# Antibody Fv design against a Rieske 2Fe-2S domain-containing protein

The target is a Rieske 2Fe-2S domain-containing protein from a Gammaproteobacteria bacterium.

Target sequence: MPEIRVSQLLKEGESIALKEDDQHILLCRIGGKYHAVSNICSHARVLLSKGRLRGTTITCPLHGARFDVTSGKCLGGPAFQDIASYSVSNEDNEIIIATDG

Starting Fv, numbered sequentially along each chain: VH: QVQLVQSGAEVKETGESLNISCKVSGNTSTNFYISWVRQMPGNGLEWMGRIYYFELNTNYRPSFQGHVTISADKSTSTAYLQWRSLKASDTAMYYCAREPVLIVRKKKKPKLQVIWGQGTMVTVSS VL: EIVMTQSPLTLPVTPGAPASISCRSSQSLELSEGNTALDWYLQKPGQSPQLLIYLVSNRASGVPDRFSGSGSGTDFTLKISRVEAEDVGVYYCMQRGDLYDFGQGTRLEIK

Folding the sequences together gives this model.
């Protein structure tokens, strides 16, 4: 079961796009907590990190689909499927993302 | 093994442009920053800025913003530090450093490794 | 910008003796979940810098366990349990947030 360890810490409201093999992950810090979701829009296969993150909502740059980055929940636009959400934990100041594998 | 090889020493005059390079070889991921660090003669280390190799976005120390440009070319796996117009105060050793953003765990806790280039000495005379 | 202040600036050490280097930041380096990005580097004479410790207390790859880091908030310490001749050089702490800020350096010398 692969773990992704992230040594880059984020400020409140920041995000960073990560790519591991074919898996695209968006790591965000919102409300003092880290959240990790798929960085692939469920409507169109584009990177969400290229869009706009405002509060907890990321807006896909292509057609405006919206997702809640804290849960992966689809909020509207042309998308109607959620995006994957991953568990995030801390160890020794590192951020650990548990992926599906 | 990841290696950073920088371009050779430069002797320039004030007002000239300069582009120094940092070639990344042996890399298996795009999730890393390339930072540029200045060390003026007899002085400590000064971070200038970085580029996130995956998305090519940059972040600069404010005192260098507008004076230098950091960029990268993925097709040649090379990062660049560029001056449009050199000043005598640009005389220094310049290092590039590759710092991974992520490490994939396999069997045991992986340890971070930051790889540095050998440095590029830039001498600017008036 | 965060000012990173190291002490001492020069540290003469007898071989085999312990060494301790202090690093103080002008503001807390803790993020809201307590995570802190404070690293330690060594620059040996004539060489490029090398990472020793990252995120306060994690040893980088290839770094001997005689090196350890600790601290929180604004106060951080690098310890070498038994100094060896190969440890000579300048030690830098560095915070890495939006900007990276190095301390002024501590020169470790064998006496």
């Amino acid at each position: 079961m692969p773990e992704i360890r992230v040594s880059q810490l984020l400020k409140e409201g920041e995000s960073i796009a990560l790519k591991e093999d074919d898996q695209h992950i968006l790591l965000c810090r919102i409300g003092g907590k880290y959240h990790a979701v798929s960085n692939i829009c469920s409507h169109a296969r584009v990177l969400l990190s290229k869009g706009r993150l405002r509060g907890t909502t990321i807006t896909c740059p292509l057609h405006g689909a919206r997702f809640d980055v804290t849960s992966g929940k689809c909020l509207g636009g042309p998308a109607f499927q959620d995006i994957a959400s991953y568990s995030v934990s801390n160890e020794d100041n590192e951020i650990i993302i548990a992926t599906d594998g | 093994q990841v290696q950073l090889v920088q371009s050779g020493a430069e002797v320039k005059e004030t007002g000239e442009s300069l582009n120094i390079s940092c070639k990344v070889s042996g890399n298996t991921s795009t999730n890393f920053y390339i930072s540029w660090v200045r060390q003026m003669p007899g002085n400590g280390l000064e971070w200038m800025g970085r580029i996130y190799y995956f998305e090519l976005n940059t972040n600069y120390r404010p005192s260098f913003q507008g004076h230098v440009t950091i960029s990268a070319d993925k097709s040649t796996s090379t990062a660049y530090l560029q001056w449009r117009s050199l000043k005598a105060s640009d005389t220094a050793m310049y290092y590039c450093a590759r710092e991974p953003v992520l490490i994939v765990r396999k069997k045991k806790k992986p340890k971070l490794q930051v790889i540095w280039g050998q440095g590029t000495m830039v001498t600017v005379s008036s | 910008e965060i000012v990173m202040t190291q002490s001492p600036l020069t540290l003469p050490v007898t071989p085999g003796a312990p060494a301790s280097i202090s690093c103080r930041s002008s503001q807390s380096l803790e993020l809201s979940e307590g995570n802190t990005a404070l690293d330690w580097y060594l620059q040996k004479p004539g060489q490029s810098p090398q990472l020793l410790i990252y995120l306060v207390s994690n040893r980088a790859s290839g770094v001997p366990d005689r090196f350890s880091g600790s601290g929180s908030g604004t106060d951080f310490t690098l310890k070498i349990s038994r100094v060896e001749a190969e440890d000579v050089g300048v030690y830098y702490c560095m915070q890495r947030g939006d900007l990276y800020d190095f301390g002024q350096g501590t020169r470790l010398e064998i006496k």

All structures and binding outcomes described here are computed predictions rather than measurements.

## 1. VH Arg105Met/VL Val56Ala

VH Arg105Met/VL Val56Ala is predicted to be unfavorable for binding, so the starting Fv remains the working design. In CDR-H3, methionine keeps the backbone hydrogen bond to target Glu3 and packs against target Arg5, removing a like-charge pairing but also the Glu3 salt bridge. In CDR-L2, alanine gives up a marginal contact with target Asn93. Either mutation could be responsible.

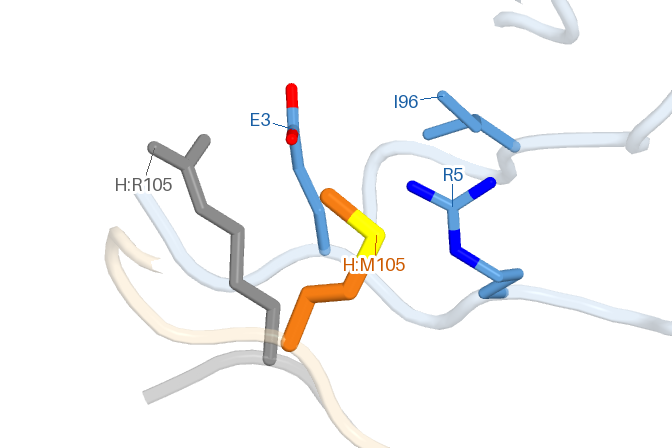
VH Arg105Met near target Glu3 and Arg5, with the old side chain gray, the new one orange and target residues blue. These views use one predicted model apiece and draw its polar contacts as dashes; the text follows the consensus of the predictions, so the two can differ.

## 2. VH Val101Ser/Leu102Glu/VL Leu31Met

Compared with the working design, VH Val101Ser/Leu102Glu/VL Leu31Met is predicted to reduce affinity. Serine loses valine's packing on target Ile16, while glutamate places a charge among target Ile4, Val6 and Leu18, close to the like-charged Glu20. Both plausibly suit this hydrophobic patch poorly. In CDR-L1, methionine extends its contacts from target Leu9 to Leu10 and Arg29.

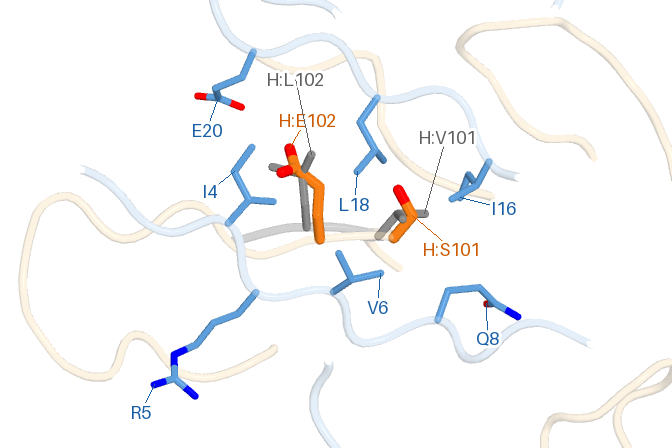
VH Val101Ser/Leu102Glu with target Ile4, Val6, Ile16, Leu18 and Glu20.

## 3. VH Lys111Arg

The binder carrying VH Lys111Arg is predicted to outperform the working design, and replaces it. Neither side chain at this CDR-H3 position contacts the target steadily, so any benefit is presumably indirect. Elsewhere, VH Tyr33 gains a hydrogen bond to target Gln8 and VH Leu102 reaches target Val6, while VH Arg105 loses its backbone bond to target Glu3.

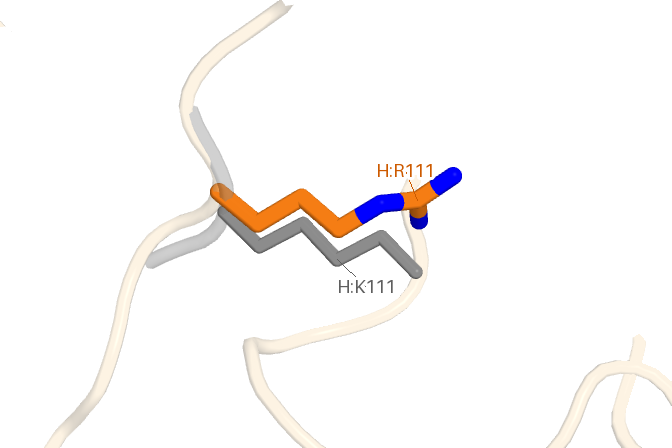
VH Lys111Arg, with no target residue close enough to be drawn.

## 4. VH Phe54Trp/VL Leu55Asn

The predicted effect of VH Phe54Trp/VL Leu55Asn is strongly negative. In CDR-H2, tryptophan retains packing on target Ala17 and Lys19 and adds His24. In CDR-L2, leucine lies across target Ser7, Leu9, Asn93 and Glu94, whereas asparagine contacts only Asn93. Its added hydrogen bond may be poor compensation, although tryptophan's bulk could also contribute.

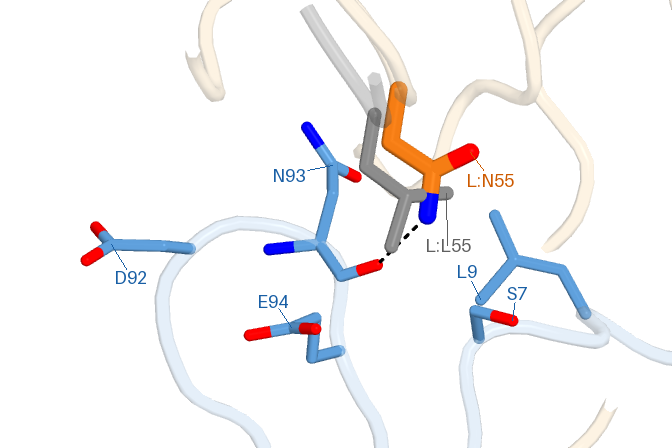
VL Leu55Asn with target Ser7, Leu9, Asn93 and Glu94.

## 5. VL Leu31Asp

VL Leu31Asp is predicted to be roughly neutral for binding and is not adopted here. The position exchanges hydrophobic packing on target Leu9 for a salt bridge with target Arg29, apparently an even trade.

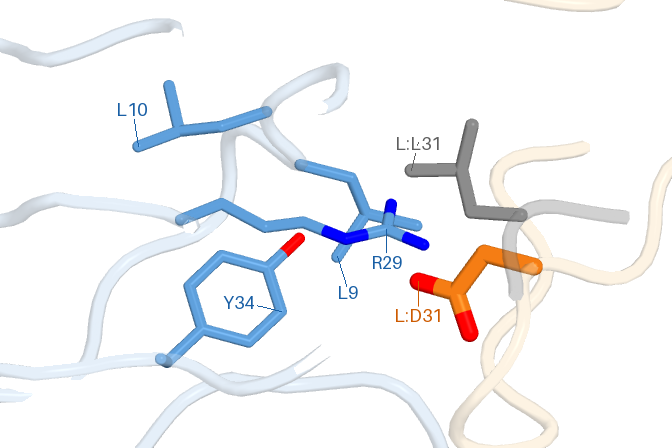
VL Leu31Asp with target Leu9 and Arg29.

## 6. VH Arg105Tyr/VL Asn35Leu

VH Arg105Tyr/VL Asn35Leu is predicted to reduce affinity sharply relative to the working design. Tyrosine packs and hydrogen-bonds with target Glu3 and Arg5, where arginine now has no steady contact. In CDR-L1, leucine loses asparagine's hydrogen bond to target Asn90 but packs on Leu9, Asn90, Asn93 and Ile95. These local gains do not explain the result, though VH Pro110 does lose its packing on target Arg5.

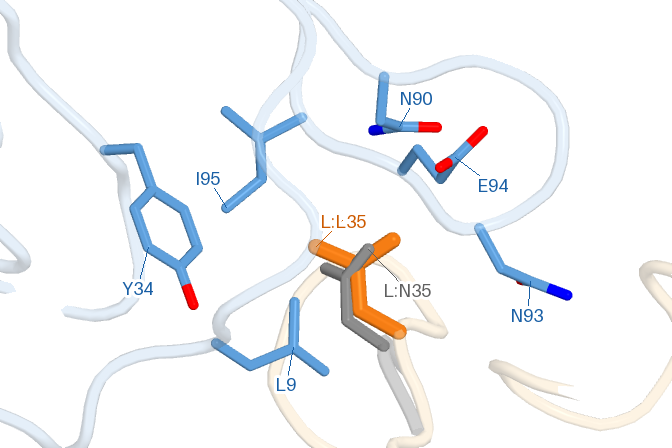
VL Asn35Leu with target Leu9, Asn90, Asn93 and Ile95.

## 7. VH Val101Ala

With VH Val101Ala, the binder is predicted to fall far short of the working design. The backbone pairing with target Ser7 survives, but another hydrogen bond to that residue is lost, and alanine no longer reaches target Ile16. This isolated mutation suggests that valine's branched hydrophobic side chain is an important anchor.

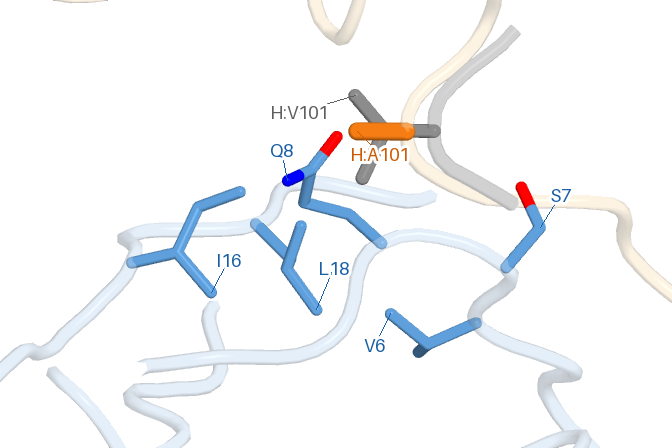
VH Val101Ala with target Ser7 and Ile16.

## 8. VH Phe54Gly/VL Ser32Ala

The effect of VH Phe54Gly/VL Ser32Ala on predicted binding is strongly negative. Glycine abandons the packing on target Ala17 and Lys19 and may loosen CDR-H2. Alanine packs on target Arg29 and Gly32 but lacks the hydroxyl for serine's hydrogen bond to Arg29. The costs cannot be separated.

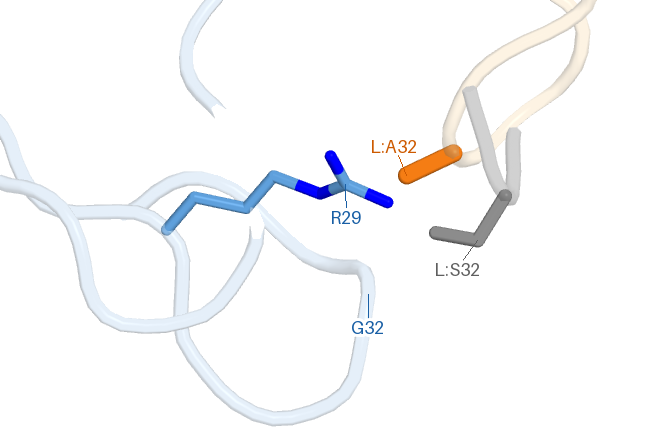
VL Ser32Ala with target Arg29 and Gly32.

## 9. VH Tyr52Pro/Leu112Val/VL Leu55Ala

VH Tyr52Pro/Leu112Val/VL Leu55Ala is predicted to be highly unfavorable for binding. The Fv cannot be placed reliably on the target, so the new contacts are unknown. The mutations remove a CDR-H2 tyrosine that packs on target Ile16 and hydrogen-bonds to the Ala17 backbone, and shorten leucines that rest on target Ser7. Proline may also distort its loop.

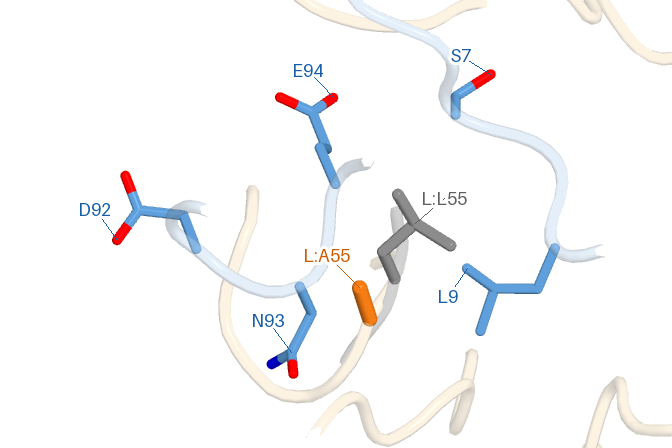
VL Leu55Ala with target Ser7, Leu9, Asn93 and Glu94.

## 10. VH Asn31Met/Val101Gln/VL Leu55Thr

Against the working design, VH Asn31Met/Val101Gln/VL Leu55Thr is predicted to lower affinity greatly. In CDR-H1, methionine packs on target Leu18 and Lys19 but loses the hydrogen bond to the Lys19 backbone. Glutamine still touches target Ile16 and hydrogen-bonds with Ser7 and Gln8, while threonine retains only target Asn93. The Fv shifts and VH Leu102 leaves target Ile4 and Val6, suggesting that the new polar contacts come at the expense of the original fit.

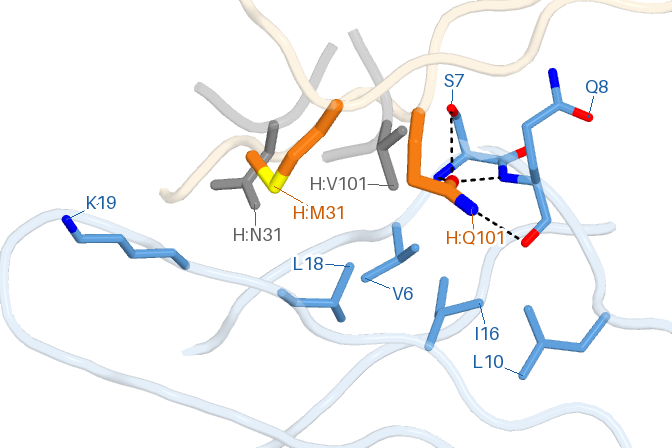
VH Asn31Met/Val101Gln with target Ser7, Gln8, Ile16, Leu18 and Lys19.

## 11. VH Leu112His/VL Glu33Met

The binder carrying VH Leu112His/VL Glu33Met is predicted to underperform the working design by a wide margin. Histidine keeps the packing on target Ser7 and adds a hydrogen bond. Glutamate sits against target Gly32 and Lys33, whereas methionine only grazes Gly32 and Asn90. Losing an acid beside that lysine may contribute.

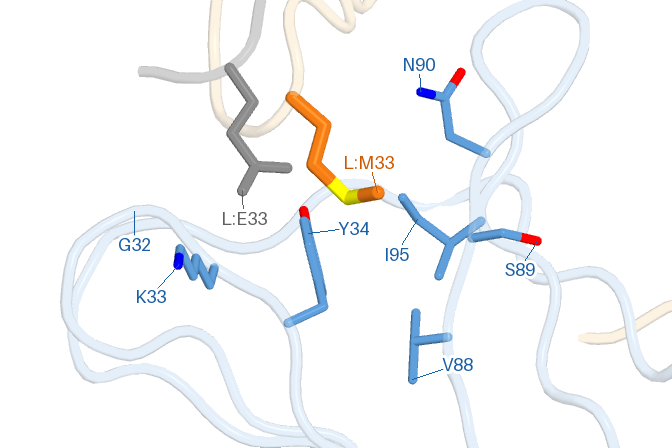
VL Glu33Met with target Gly32, Lys33 and Asn90.

## 12. VH Phe54Leu/VL Leu55Phe

The predicted effect of VH Phe54Leu/VL Leu55Phe is negative. VH Leu54 adds target Leu18 to the existing Ala17 and Lys19 contacts, and VL Phe55 keeps all of leucine's partners. These contacts do not explain the decline, although VH Tyr33 loses its hydrogen bond to target Gln8 and VH Leu102 leaves target Val6.

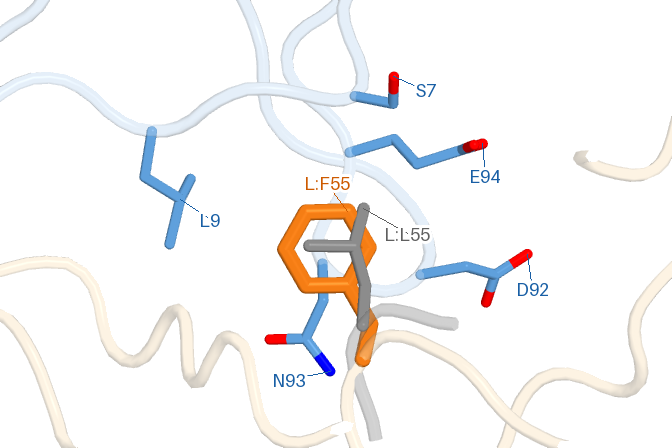
VL Leu55Phe with target Ser7, Leu9, Asn93 and Glu94.

## 13. VH Val104Tyr

VH Val104Tyr is predicted to be unfavorable for binding. Valine packs on target Ile4 and Glu20, whereas tyrosine makes only glancing contact with Glu20, and nearby VH Leu102 loses target Val6. The ring seems to fit poorly in this version of CDR-H3.

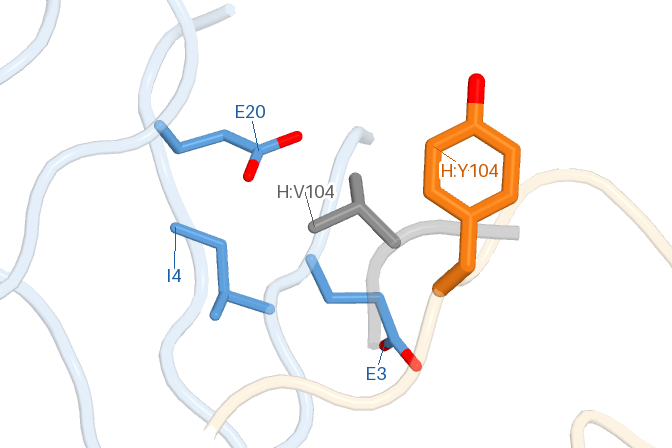
VH Val104Tyr with target Ile4 and Glu20.

## 14. VH Leu102Ala/Val104Tyr/VL Leu31Asp

VH Leu102Ala/Val104Tyr/VL Leu31Asp is predicted to enhance affinity, and all three mutations enter the working design. Alanine releases target Ile4 but keeps Val6 and Leu18, tyrosine now packs on target Pro2 and Glu20, and aspartate again pairs with target Arg29. VH Arg105 also regains its backbone bond and salt bridge with target Glu3. Because the tyrosine alone is unfavorable in the model and the aspartate neutral, the smaller VH residue 102 may make room for the ring, although alanine is not tested alone.

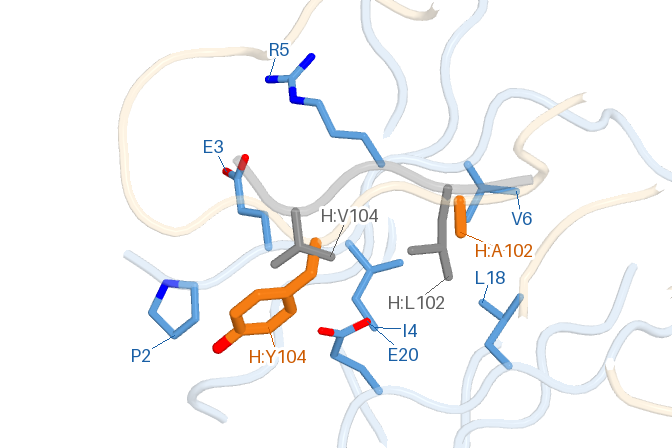
VH Leu102Ala/Val104Tyr with target Pro2, Ile4, Val6, Leu18 and Glu20.

## 15. VH Lys109Asp

With VH Lys109Asp, the binder is predicted to roughly match the working design, which stays unchanged. Lysine forms a salt bridge with target Asp92 but also lies against the positively charged target Arg5. Aspartate holds neither contact, so the lost attraction and relieved repulsion may cancel.

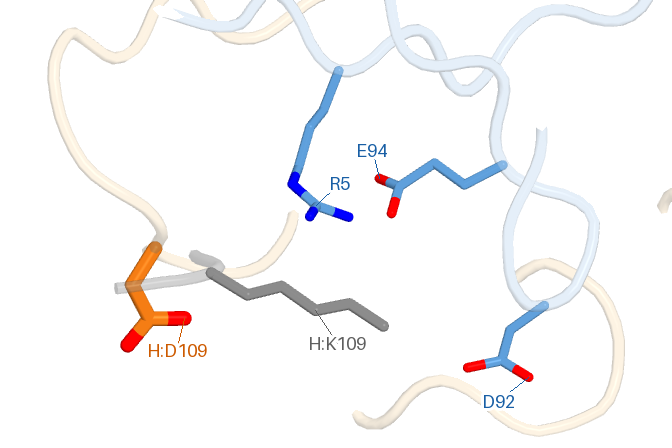
VH Lys109Asp with target Arg5 and Asp92.

## 16. VH Phe54Leu/VL Asn35Leu

The predicted effect of VH Phe54Leu/VL Asn35Leu is positive, and both mutations are retained. VH Leu54 again adds target Leu18 to Ala17 and Lys19. VL Leu35 packs on target Leu9 and Asn90, giving up the Asn90 hydrogen bond and the Asn93 contact, while VL Glu33 gains a salt bridge with target Lys33. Neither leucine can be credited alone. Their earlier setbacks may reflect their partners, VL Leu55Phe and VH Arg105Tyr, though the background also differs.

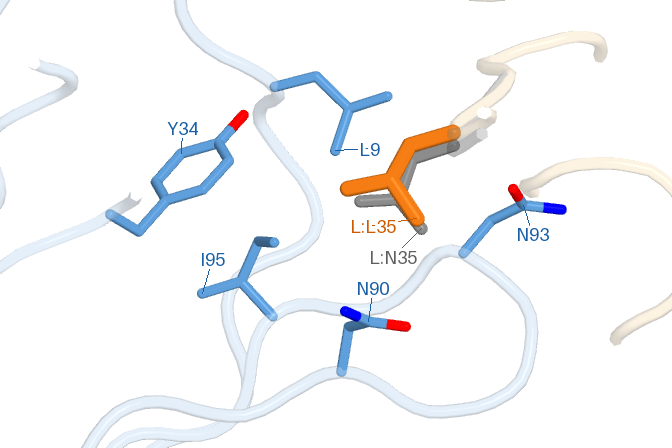
VL Asn35Leu with target Leu9, Asn90 and Asn93.

## The final design and what the target favors

Design 16 is the best overall, with a confidently modelled interface and far better predicted binding than the starting Fv. It carries VH Phe54Leu/Leu102Ala/Val104Tyr/Lys111Arg and VL Leu31Asp/Asn35Leu.

Final sequence: VH: QVQLVQSGAEVKETGESLNISCKVSGNTSTNFYISWVRQMPGNGLEWMGRIYYLELNTNYRPSFQGHVTISADKSTSTAYLQWRSLKASDTAMYYCAREPVAIYRKKKKPRLQVIWGQGTMVTVSS VL: EIVMTQSPLTLPVTPGAPASISCRSSQSLEDSEGLTALDWYLQKPGQSPQLLIYLVSNRASGVPDRFSGSGSGTDFTLKISRVEAEDVGVYYCMQRGDLYDFGQGTRLEIK

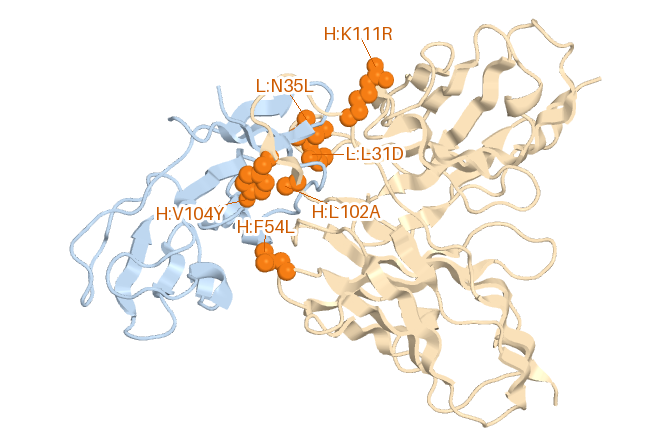
The final complex, with the target pale blue, the binder pale orange and side chains that differ from the start as orange spheres.

The predictions favor a CDR-H3 whose backbone pairs with target Glu3, Arg5 and Ser7 through VH residues 105, 103 and 101. Beside this strand, target Ile16 is best served by valine at VH 101, with VH Tyr52 alongside. Tyrosine at VH 104, facing target Ile4 and Glu20, is favored only in the combination that includes alanine at VH 102. Leucines at VH 54, VL 35 and VL 55 cover the surfaces around target Leu18, Leu9 and Asn93, respectively.

Charged partners complete the modelled interface: VH Glu55 meets target Lys50, and VL Asp31, Glu33 and Asp98 meet target Arg29, Lys33 and Lys11. Not every salt bridge brings a net gain, since VH Lys109 appears dispensable.

The predictions argue most directly against shrinking VH Val101 or placing tyrosine at VH 104 while VH Leu102 remains. More tentatively, because these mutations occur only in combinations, they disfavor polar residues at VH 101, an acid at VH 102, glycine or tryptophan at VH 54, and replacing VH Tyr52, VH Arg105, VL Glu33 or VL Leu55.